# Fitting an antibody Fv to acylphosphatase

A tryptophan on a β-strand is the landmark of this site on acylphosphatase from Kipferlia bialata. A tyrosine and a glutamate sit on a nearby strand, and a helix carrying arginine and lysine side chains flanks them. The structures and binding effects described here all come from computation, and none has been measured.

Target: MQAAAFRVTGRVQGVWMRKYTREAALKNGAKGYVENMPDGSVAGWAMCDAEGLSHFEAFLHEGSPGARVETVEMEPMTDTGILYILC

Starting Fv: VH: EVQLVESGGGLVQPKGSLKLSCAASGFTFSNYFMNWVRQAPGKGLEWVARILNKLFNYATYYADSVKDRFTISRDDSQSMLYLQMNNLKTEDTAMYYCVREEYIAGYLLDARYLDYWGQGTLVTVSA VL: DIQMTQSTSSLSASLGDRVTISCRASQDIEYALNWYQQKPDGTVKVLIYYASELQSGVPSRFSGSGSGTDYSLTISNLEQEDIATYFCQQSESNLGTFGGGTKLEIK

A model of the two together, with the target as the first chain:
Amino acid sequence: MQAAAFRVTGRVQGVWMRKYTREAALKNGAKGYVENMPDGSVAGWAMCDAEGLSHFEAFLHEGSPGARVETVEMEPMTDTGILYILC
Amino acid sequence: EVQLVESGGGLVQPKGSLKLSCAASGFTFSNYFMNWVRQAPGKGLEWVARILNKLFNYATYYADSVKDRFTISRDDSQSMLYLQMNNLKTEDTAMYYCVREEYIAGYLLDARYLDYWGQGTLVTVSA
Amino acid sequence: DIQMTQSTSSLSASLGDRVTISCRASQDIEYALNWYQQKPDGTVKVLIYYASELQSGVPSRFSGSGSGTDYSLTISNLEQEDIATYFCQQSESNLGTFGGGTKLEIK
């Protein structure tokens, strides 16, 4: 299991990005959280196996159908205290 | 036991300032998103301000009614939440609640809710 | 903003009754709907989150249901301690909005 924090910039709010991110997470077995940030970005964290995390990252680069993704930042997470909020 | 204790309310004139505090205990304060919700006398609830945790760079959100006048902040080392209120108006008269936010990091990032509320501190803005 | 409407502002019922409190959103909120209880002394607690999930420590006589724009809180076997005002709240937005509240009184 691997965990990563992510931040996606571009035209990524108001385009159902959170919904599609949740669907991509479910499809790849990823647990996590996603937030619409005040600066217009979408940020959060995701945890799953390496293959699932790679597929999730690929989704972030594509974005929802209405999105125009400019950058995707993915960084390994070392703060495990937040990662185990649920089951 | 989770406790949230607000203080700093009182009577203030329009255009005045006031700073509310909330002392938190019984949980790891730094992990949680924190909020201020208010209730005008005889009225419903209004979510006023929200501040995220360190993972989200302490990002803040404000209701349009208070934007640019109110500032939410937190001190994780002291487990304190604050609300600086400037340029107060009579419509800011309300009970102000310190509120903890919980989220469920399941497969869908689906649930977030206000799970613990303080007793509130009353702010009265009157000429 | 997403507007939340609780069309019934007050409701009277007898001990043991089953009551339903309605909440409508101005747009689809996809189950991002919470229910809160405010006691007469001002104390507030969450009862239901994500439309139908019961918060720990809340009696099972409380339940939530709904989808899309229409949601309900149901209280079965009404008890004296259930005298309160009940608020729905959407959590789809960064700052959620509350319904106007439904005050429940017991005869």

Numbering is sequential along each chain and follows no antibody scheme. Each trial makes its replacements in the best design so far, the template.

## 1. Heavy-chain R50H and Y107I

Arg50 in CDR-H2 forms a salt bridge with target Glu35, and Tyr107 in CDR-H3 lies against target Leu26 and Lys31. The variant's affinity probably sinks far below the template's. No reliable pose emerges, so the new contacts are unknown. Giving up a charge pair and an aromatic ring together may simply cost too much.

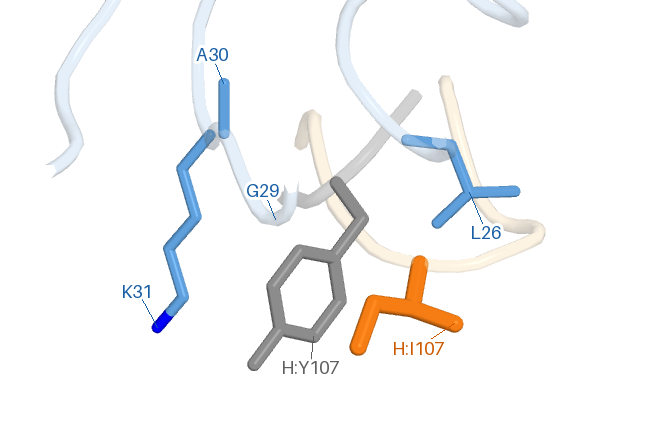
Heavy-chain Y107I by target Leu26, Gly29, Ala30 and Lys31, with the old side chain gray, the new one orange and the target blue. Dashes in these pictures mark polar contacts in a single prediction; the text counts only contacts that most of the models share.

## 2. Heavy-chain L109W and light-chain E30D

Leu109 in CDR-H3 rests on target Gly32 and Tyr33, while Glu30 in CDR-L1 pairs with target Lys19. These replacements are predicted to help binding, and the variant becomes the template.

Trp109 reaches between helix and sheet, contacting target residues including Phe6, Ala25, Ala46 and Phe56. It also hydrogen-bonds to the backbone at target Ala30 and Val34. Asp30 pairs with target Arg22. Filling this largely hydrophobic pocket is an attractive explanation, though the aspartate may contribute too.

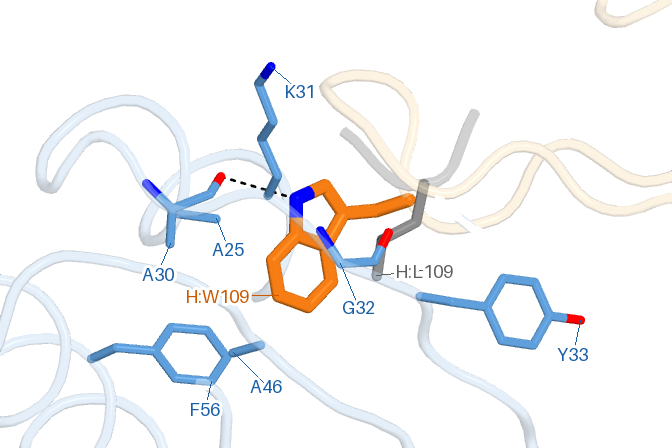
Heavy-chain L109W among target Ala25, Ala30, Lys31, Gly32, Tyr33, Ala46 and Phe56.

## 3. Heavy-chain L55F and Y103H

Leu55 in CDR-H2 touches target Trp45, and Tyr103 in CDR-H3 touches target Tyr33. The computed effect on binding is favorable, and both replacements carry forward.

Phe55 spreads over target Ala5, Gly44, Trp45, Met77 and Ile82, a nonpolar patch that should suit a flat ring. His103 keeps the tyrosine contact. Salt bridges also appear from heavy-chain Asp110 to target Arg18 and from light-chain Asp30 to target Lys19, so the gain may have several sources.

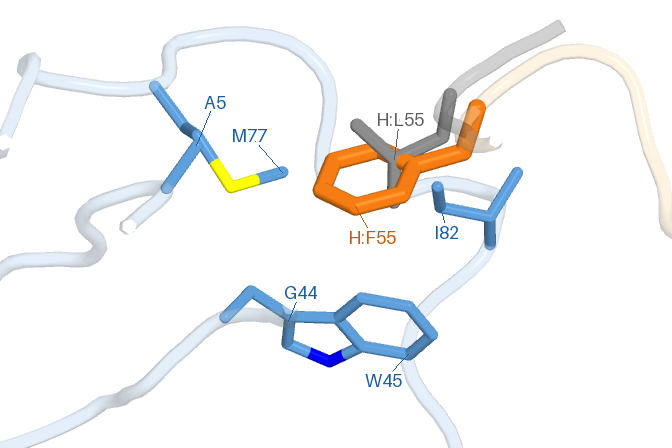
Heavy-chain L55F with target Ala5, Gly44, Trp45, Met77 and Ile82.

## 4. Heavy-chain F55W and Y107G

Phe55 covers the patch around target Trp45, and Tyr107 lies on target Leu26 and Lys31. The modelled interaction suffers badly.

Trp55 leaves target Trp45 and hydrogen-bonds to target Asp79. Gly107 makes no lasting contact, and heavy-chain Gly106 loses its backbone hydrogen bond to target Gly32. The indole may fit poorly, and the extra glycine may loosen CDR-H3.

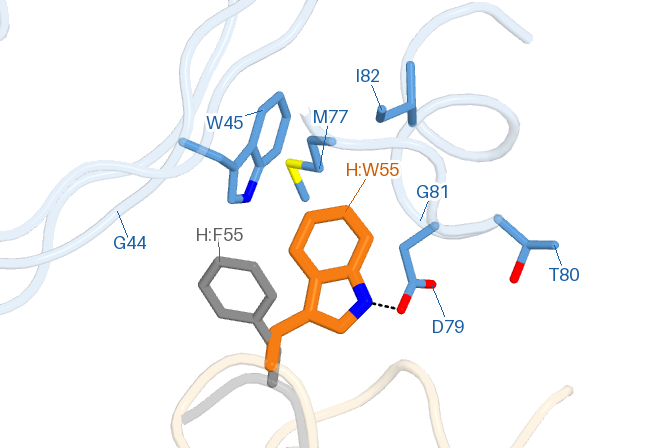
Heavy-chain F55W near target Trp45, Met77, Asp79 and Ile82.

## 5. Heavy-chain N31V and F55E

Asn31 in CDR-H1 only grazes target Gly81 and Tyr84, while Phe55 sits on the nonpolar patch. With these replacements, the target is expected to find the Fv a looser partner.

Val31 picks up target Ile85, but Glu55 retains only target Ile82. A carboxylate is probably a poor cover for the surface the ring vacates.

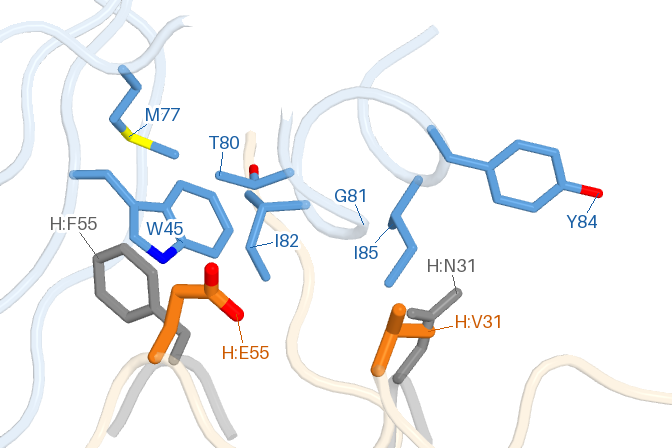
Heavy-chain F55E and N31V near target Trp45, Met77, Ile82, Tyr84 and Ile85.

## 6. Heavy-chain F56R and R112K

Phe56 in CDR-H2 lies across target Tyr33, Glu35, Met37, Ala43 and Gly44. Arg112 in CDR-H3 sits near the like-charged target Arg18. The variant likely ranks far below the template as a binder.

Arg56 keeps only target Met37, and heavy-chain Phe55 loses part of its footing. Lys112 leaves the like charges close together. Lost packing against the sheet seems the likelier cause.

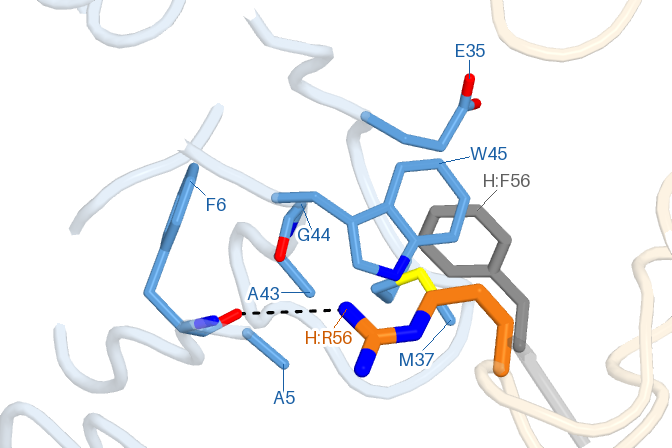
Heavy-chain F56R with target Glu35, Met37, Ala43, Gly44 and Trp45.

## 7. Heavy-chain W109E and light-chain D30Q

Trp109 fills the pocket, and Asp30 pairs with target Lys19 and Arg22. Affinity probably falls a long way below the template's.

Glu109 finds no stable contact, Gln30 merely brushes target Trp16 and Lys19, and the backbone bond from heavy-chain Gly106 disappears. Burying a charge in that pocket would be costly, and a neutral amide cannot keep the salt bridges, so both replacements are suspects.

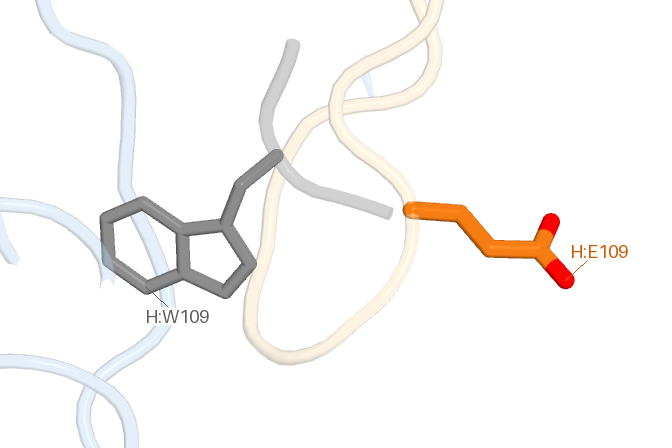
Heavy-chain W109E, with the old binder laid onto the new pose and no target residue near enough to draw.

## 8. Heavy-chain L52R and Y107L

Leu52 in CDR-H2 contacts target Glu35 and Met37, and Tyr107 contacts target Leu26 and Lys31. The pair is computed to hurt binding severely.

The complex has no trustworthy pose, so contacts cannot explain the result. An arginine beside target Glu35 looks reasonable on paper, but it could crowd heavy-chain Arg50, and the ring at 107 is missing again.

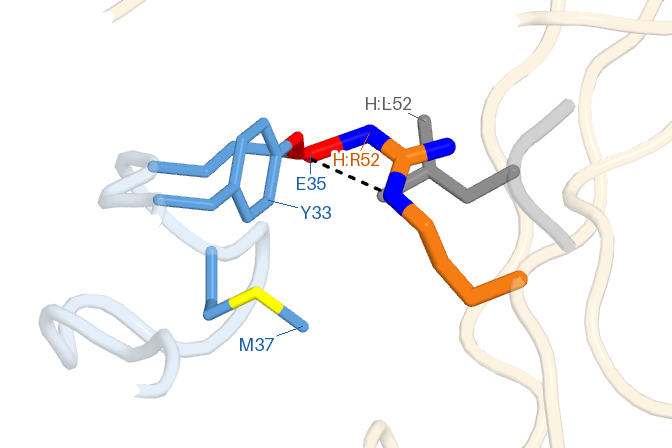
Heavy-chain L52R near target Tyr33, Glu35 and Met37.

## 9. Heavy-chain F33Y and F55L

Phe33 in CDR-H1 meets target Tyr33, and Phe55 spans the patch around target Trp45. The predicted effect is strongly unfavorable.

The new heavy-chain tyrosine keeps its partner, but Leu55 touches only target Trp45, and heavy-chain Phe56 loses target Glu35. Leucine appears to cover too little of the patch, although the added hydroxyl may also carry a cost.

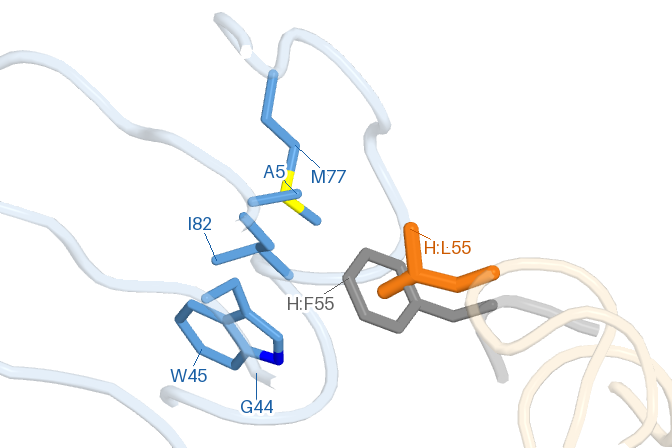
Heavy-chain F55L with target Ala5, Gly44, Trp45, Met77 and Ile82.

## 10. Heavy-chain Y32L and F56W

Tyr32 in CDR-H1 has no persistent target contact, while Phe56 lies on the sheet from target Tyr33 to Gly44. The interaction suffers in the prediction.

Leu32 scarcely reaches target Tyr84, and Trp56 touches the same residues as before. Heavy-chain Leu52 and Phe55 lose target Met37 and Gly44, respectively. The larger ring may nudge its neighbors, but the contacts explain little here.

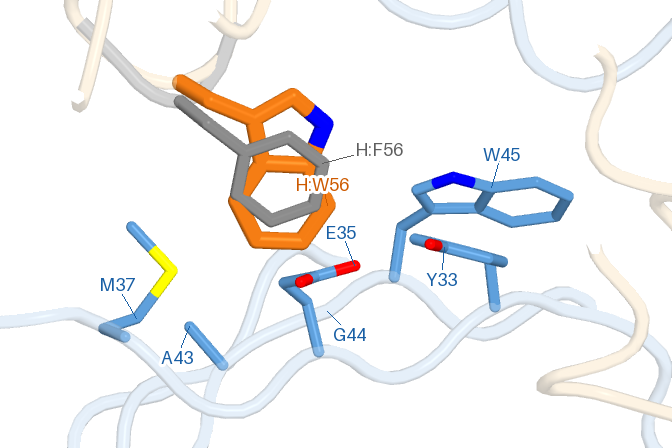
Heavy-chain F56W with target Tyr33, Glu35, Met37, Ala43, Gly44 and Trp45.

## 11. Heavy-chain N53H and W109F

Asn53 in CDR-H2 makes no regular contact with the target, and Trp109 occupies the pocket. The target should find this variant a tighter partner, by prediction, and it becomes the template.

Phe109 gives up target Phe6, Thr21 and the hydrogen bond to Ala30, but keeps most of the pocket and the backbone bond to target Val34. His53 settles against target Trp45, as do heavy-chain His103 and Ile104. Better enclosure of that tryptophan may account for the gain, though the two replacements cannot be separated.

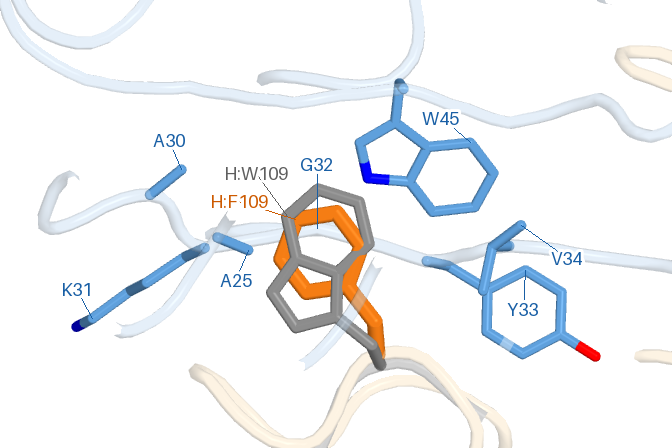
Heavy-chain W109F among target Ala25, Ala30, Gly32, Tyr33, Val34 and Trp45.

## 12. Heavy-chain F55Y and F56D

These adjacent phenylalanines both touch target Gly44 and Trp45, with Phe56 extending to target Glu35 and Met37. The variant likely ranks below the template.

Tyr55 hydrogen-bonds to target Trp45, Asp79 and Ile82, while Asp56 contacts only target Tyr33, with a hydrogen bond. Heavy-chain Tyr61 loses its bond to target Glu35. The new polar contacts apparently do not repay the lost packing.

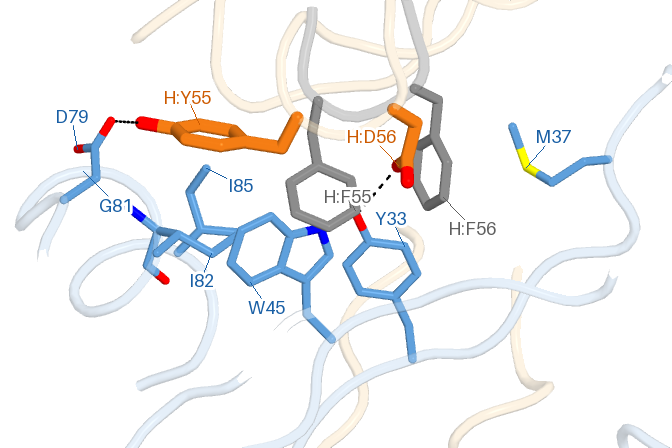
Heavy-chain F55Y and F56D near target Tyr33, Met37, Trp45, Asp79 and Ile82.

## 13. Heavy-chain F33G and L108D

Phe33 rests on target Tyr33, while Leu108 in CDR-H3 just brushes target Arg22. Affinity probably drops far below the template's.

Gly33 loses hold of the target, and Asp108 forms no salt bridge with the nearby arginine. Removing the ring plausibly leaves a gap beside target Tyr33 that nothing makes up for.

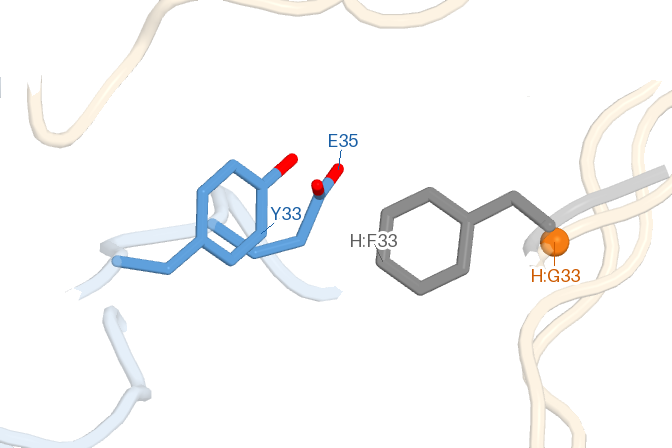
Heavy-chain F33G beside target Tyr33 and Glu35.

## 14. Heavy-chain G106Y and light-chain N94R

Gly106 in CDR-H3 makes a backbone hydrogen bond with target Gly32, and Asn94 in CDR-L3 lightly touches target Asn36. The replacements are expected to hurt binding.

Arg94 gains a hydrogen bond to target Gln13, but Tyr106 loses the backbone bond, and heavy-chain Tyr107 slips off target Leu26, Gly29 and Ala30. The loop may need glycine to approach the strand this closely.

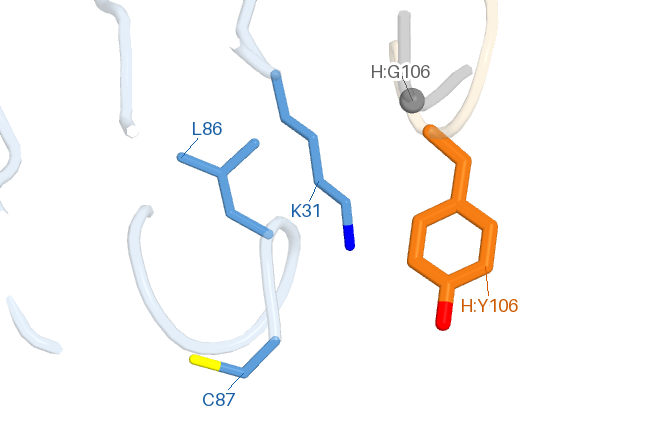
Heavy-chain G106Y near target Lys31, Leu86 and Cys87.

## 15. Heavy-chain F55S and F109I

Phe55 lies against target Trp45, and Phe109 sits in the pocket. The computed effect on binding is heavily unfavorable.

Ser55 has no sustained contact, and Ile109 reaches only target Arg22. Both aromatic footholds are gone. Like the original leucine, isoleucine fails to fill the pocket, suggesting that shape matters as well as hydrophobicity.

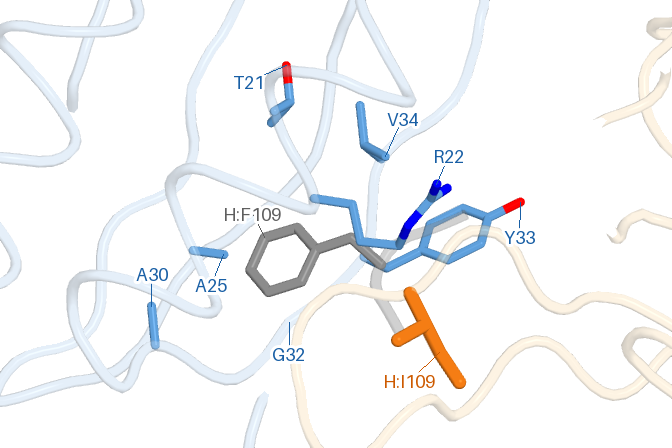
Heavy-chain F109I near target Thr21, Arg22, Ala25, Gly32, Tyr33 and Val34.

## 16. Heavy-chain F109W and light-chain D30H

Phe109 holds the pocket, while Asp30 touches target Trp16 and Lys19 and pairs with target Arg22. The predicted interaction suffers.

Trp109 recovers its earlier contacts, but heavy-chain His53 leaves target Trp45. His30 keeps the packing without the salt bridge. Since tryptophan served in earlier templates, the lost charge is a reasonable suspect, though the larger ring may suit His53 less well.

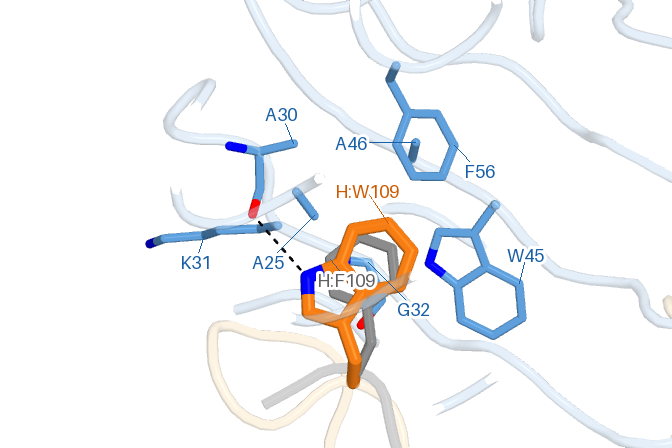
Heavy-chain F109W among target Ala25, Ala30, Gly32, Trp45, Ala46 and Phe56.

## 17. Heavy-chain L108W and F109R

Leu108 skims target Arg22, and Phe109 is lodged in the pocket. The target is predicted to find this variant a looser partner.

Arg109 stays outside, while Trp108 takes over part of the pocket and hydrogen-bonds to the backbone of target Ala30. It misses target Ala46 and Phe56, and heavy-chain His53 and His103 lose target Trp45. A ring delivered from the adjacent position seems only a partial substitute.

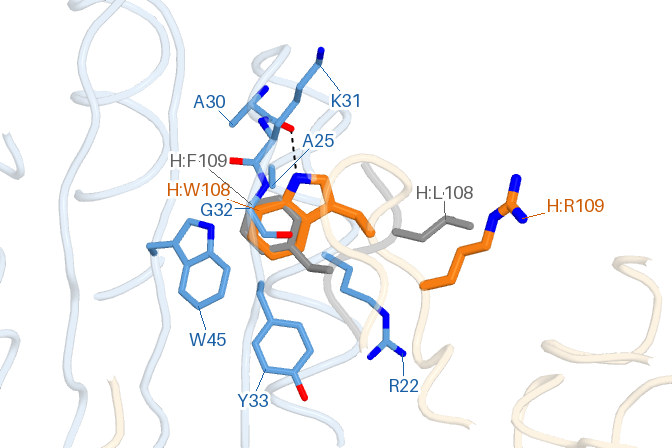
Heavy-chain L108W and F109R near target Arg22, Ala25, Ala30, Gly32 and Tyr33.

## 18. Heavy-chain L52Y and Y107R

Leu52 touches target Glu35, and Tyr107 lies along target Leu26, Gly29, Ala30 and Lys31. The variant likely ranks well below the template.

Tyr52 hydrogen-bonds to target Glu35, but heavy-chain Arg50 and Tyr61 both lose their bonds to it. Arg107 makes no settled contact. The new tyrosine seems to displace an existing polar network just as CDR-H3 loses a support.

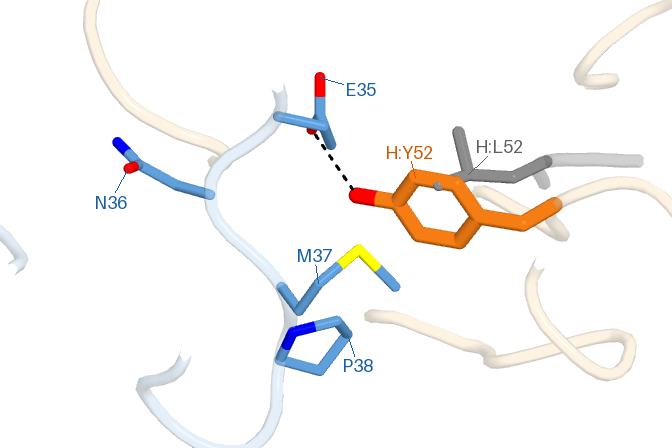
Heavy-chain L52Y with target Glu35, Asn36, Met37 and Pro38.

## What this target wants

The best design comes from trial 11 and carries heavy-chain N53H, L55F, Y103H and L109F with light-chain E30D. It is predicted to bind far better than the starting Fv, with a confidently modelled interface.

Final Fv: VH: EVQLVESGGGLVQPKGSLKLSCAASGFTFSNYFMNWVRQAPGKGLEWVARILHKFFNYATYYADSVKDRFTISRDDSQSMLYLQMNNLKTEDTAMYYCVREEHIAGYLFDARYLDYWGQGTLVTVSA VL: DIQMTQSTSSLSASLGDRVTISCRASQDIDYALNWYQQKPDGTVKVLIYYASELQSGVPSRFSGSGSGTDYSLTISNLEQEDIATYFCQQSESNLGTFGGGTKLEIK

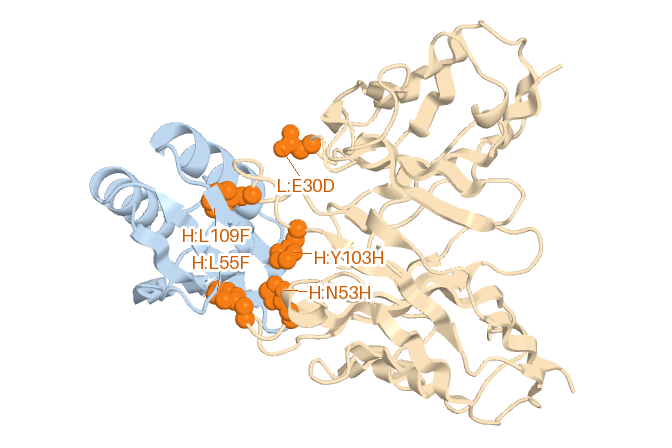
The final complex, with the target pale blue, the binder pale orange and side chains that differ from the start as orange spheres.

The predictions favor an aromatic ring at heavy-chain 109, between the target's helix and sheet. Phenylalanine and tryptophan both fill the pocket, whereas the aliphatic and charged residues tried do not. They also favor phenylalanines at heavy-chain 55 and 56, histidines at 53 and 103 around target Trp45, and Phe33 against target Tyr33. Heavy-chain Gly106 and Tyr107 hold CDR-H3 along the target, and every variant lacking that tyrosine fares much worse.

Polar contacts complete the fit. Heavy-chain Arg50 and Tyr61 engage target Glu35, with a compact Leu52 alongside, while heavy-chain Asp110 and light-chain Asp30 answer target Arg22.

Because the replacements all come in pairs, these preferences remain inferences. They argue against putting charges or small residues in place of the aromatic contacts, adding bulk at heavy-chain 52 or 106, and removing the acid at light-chain 30.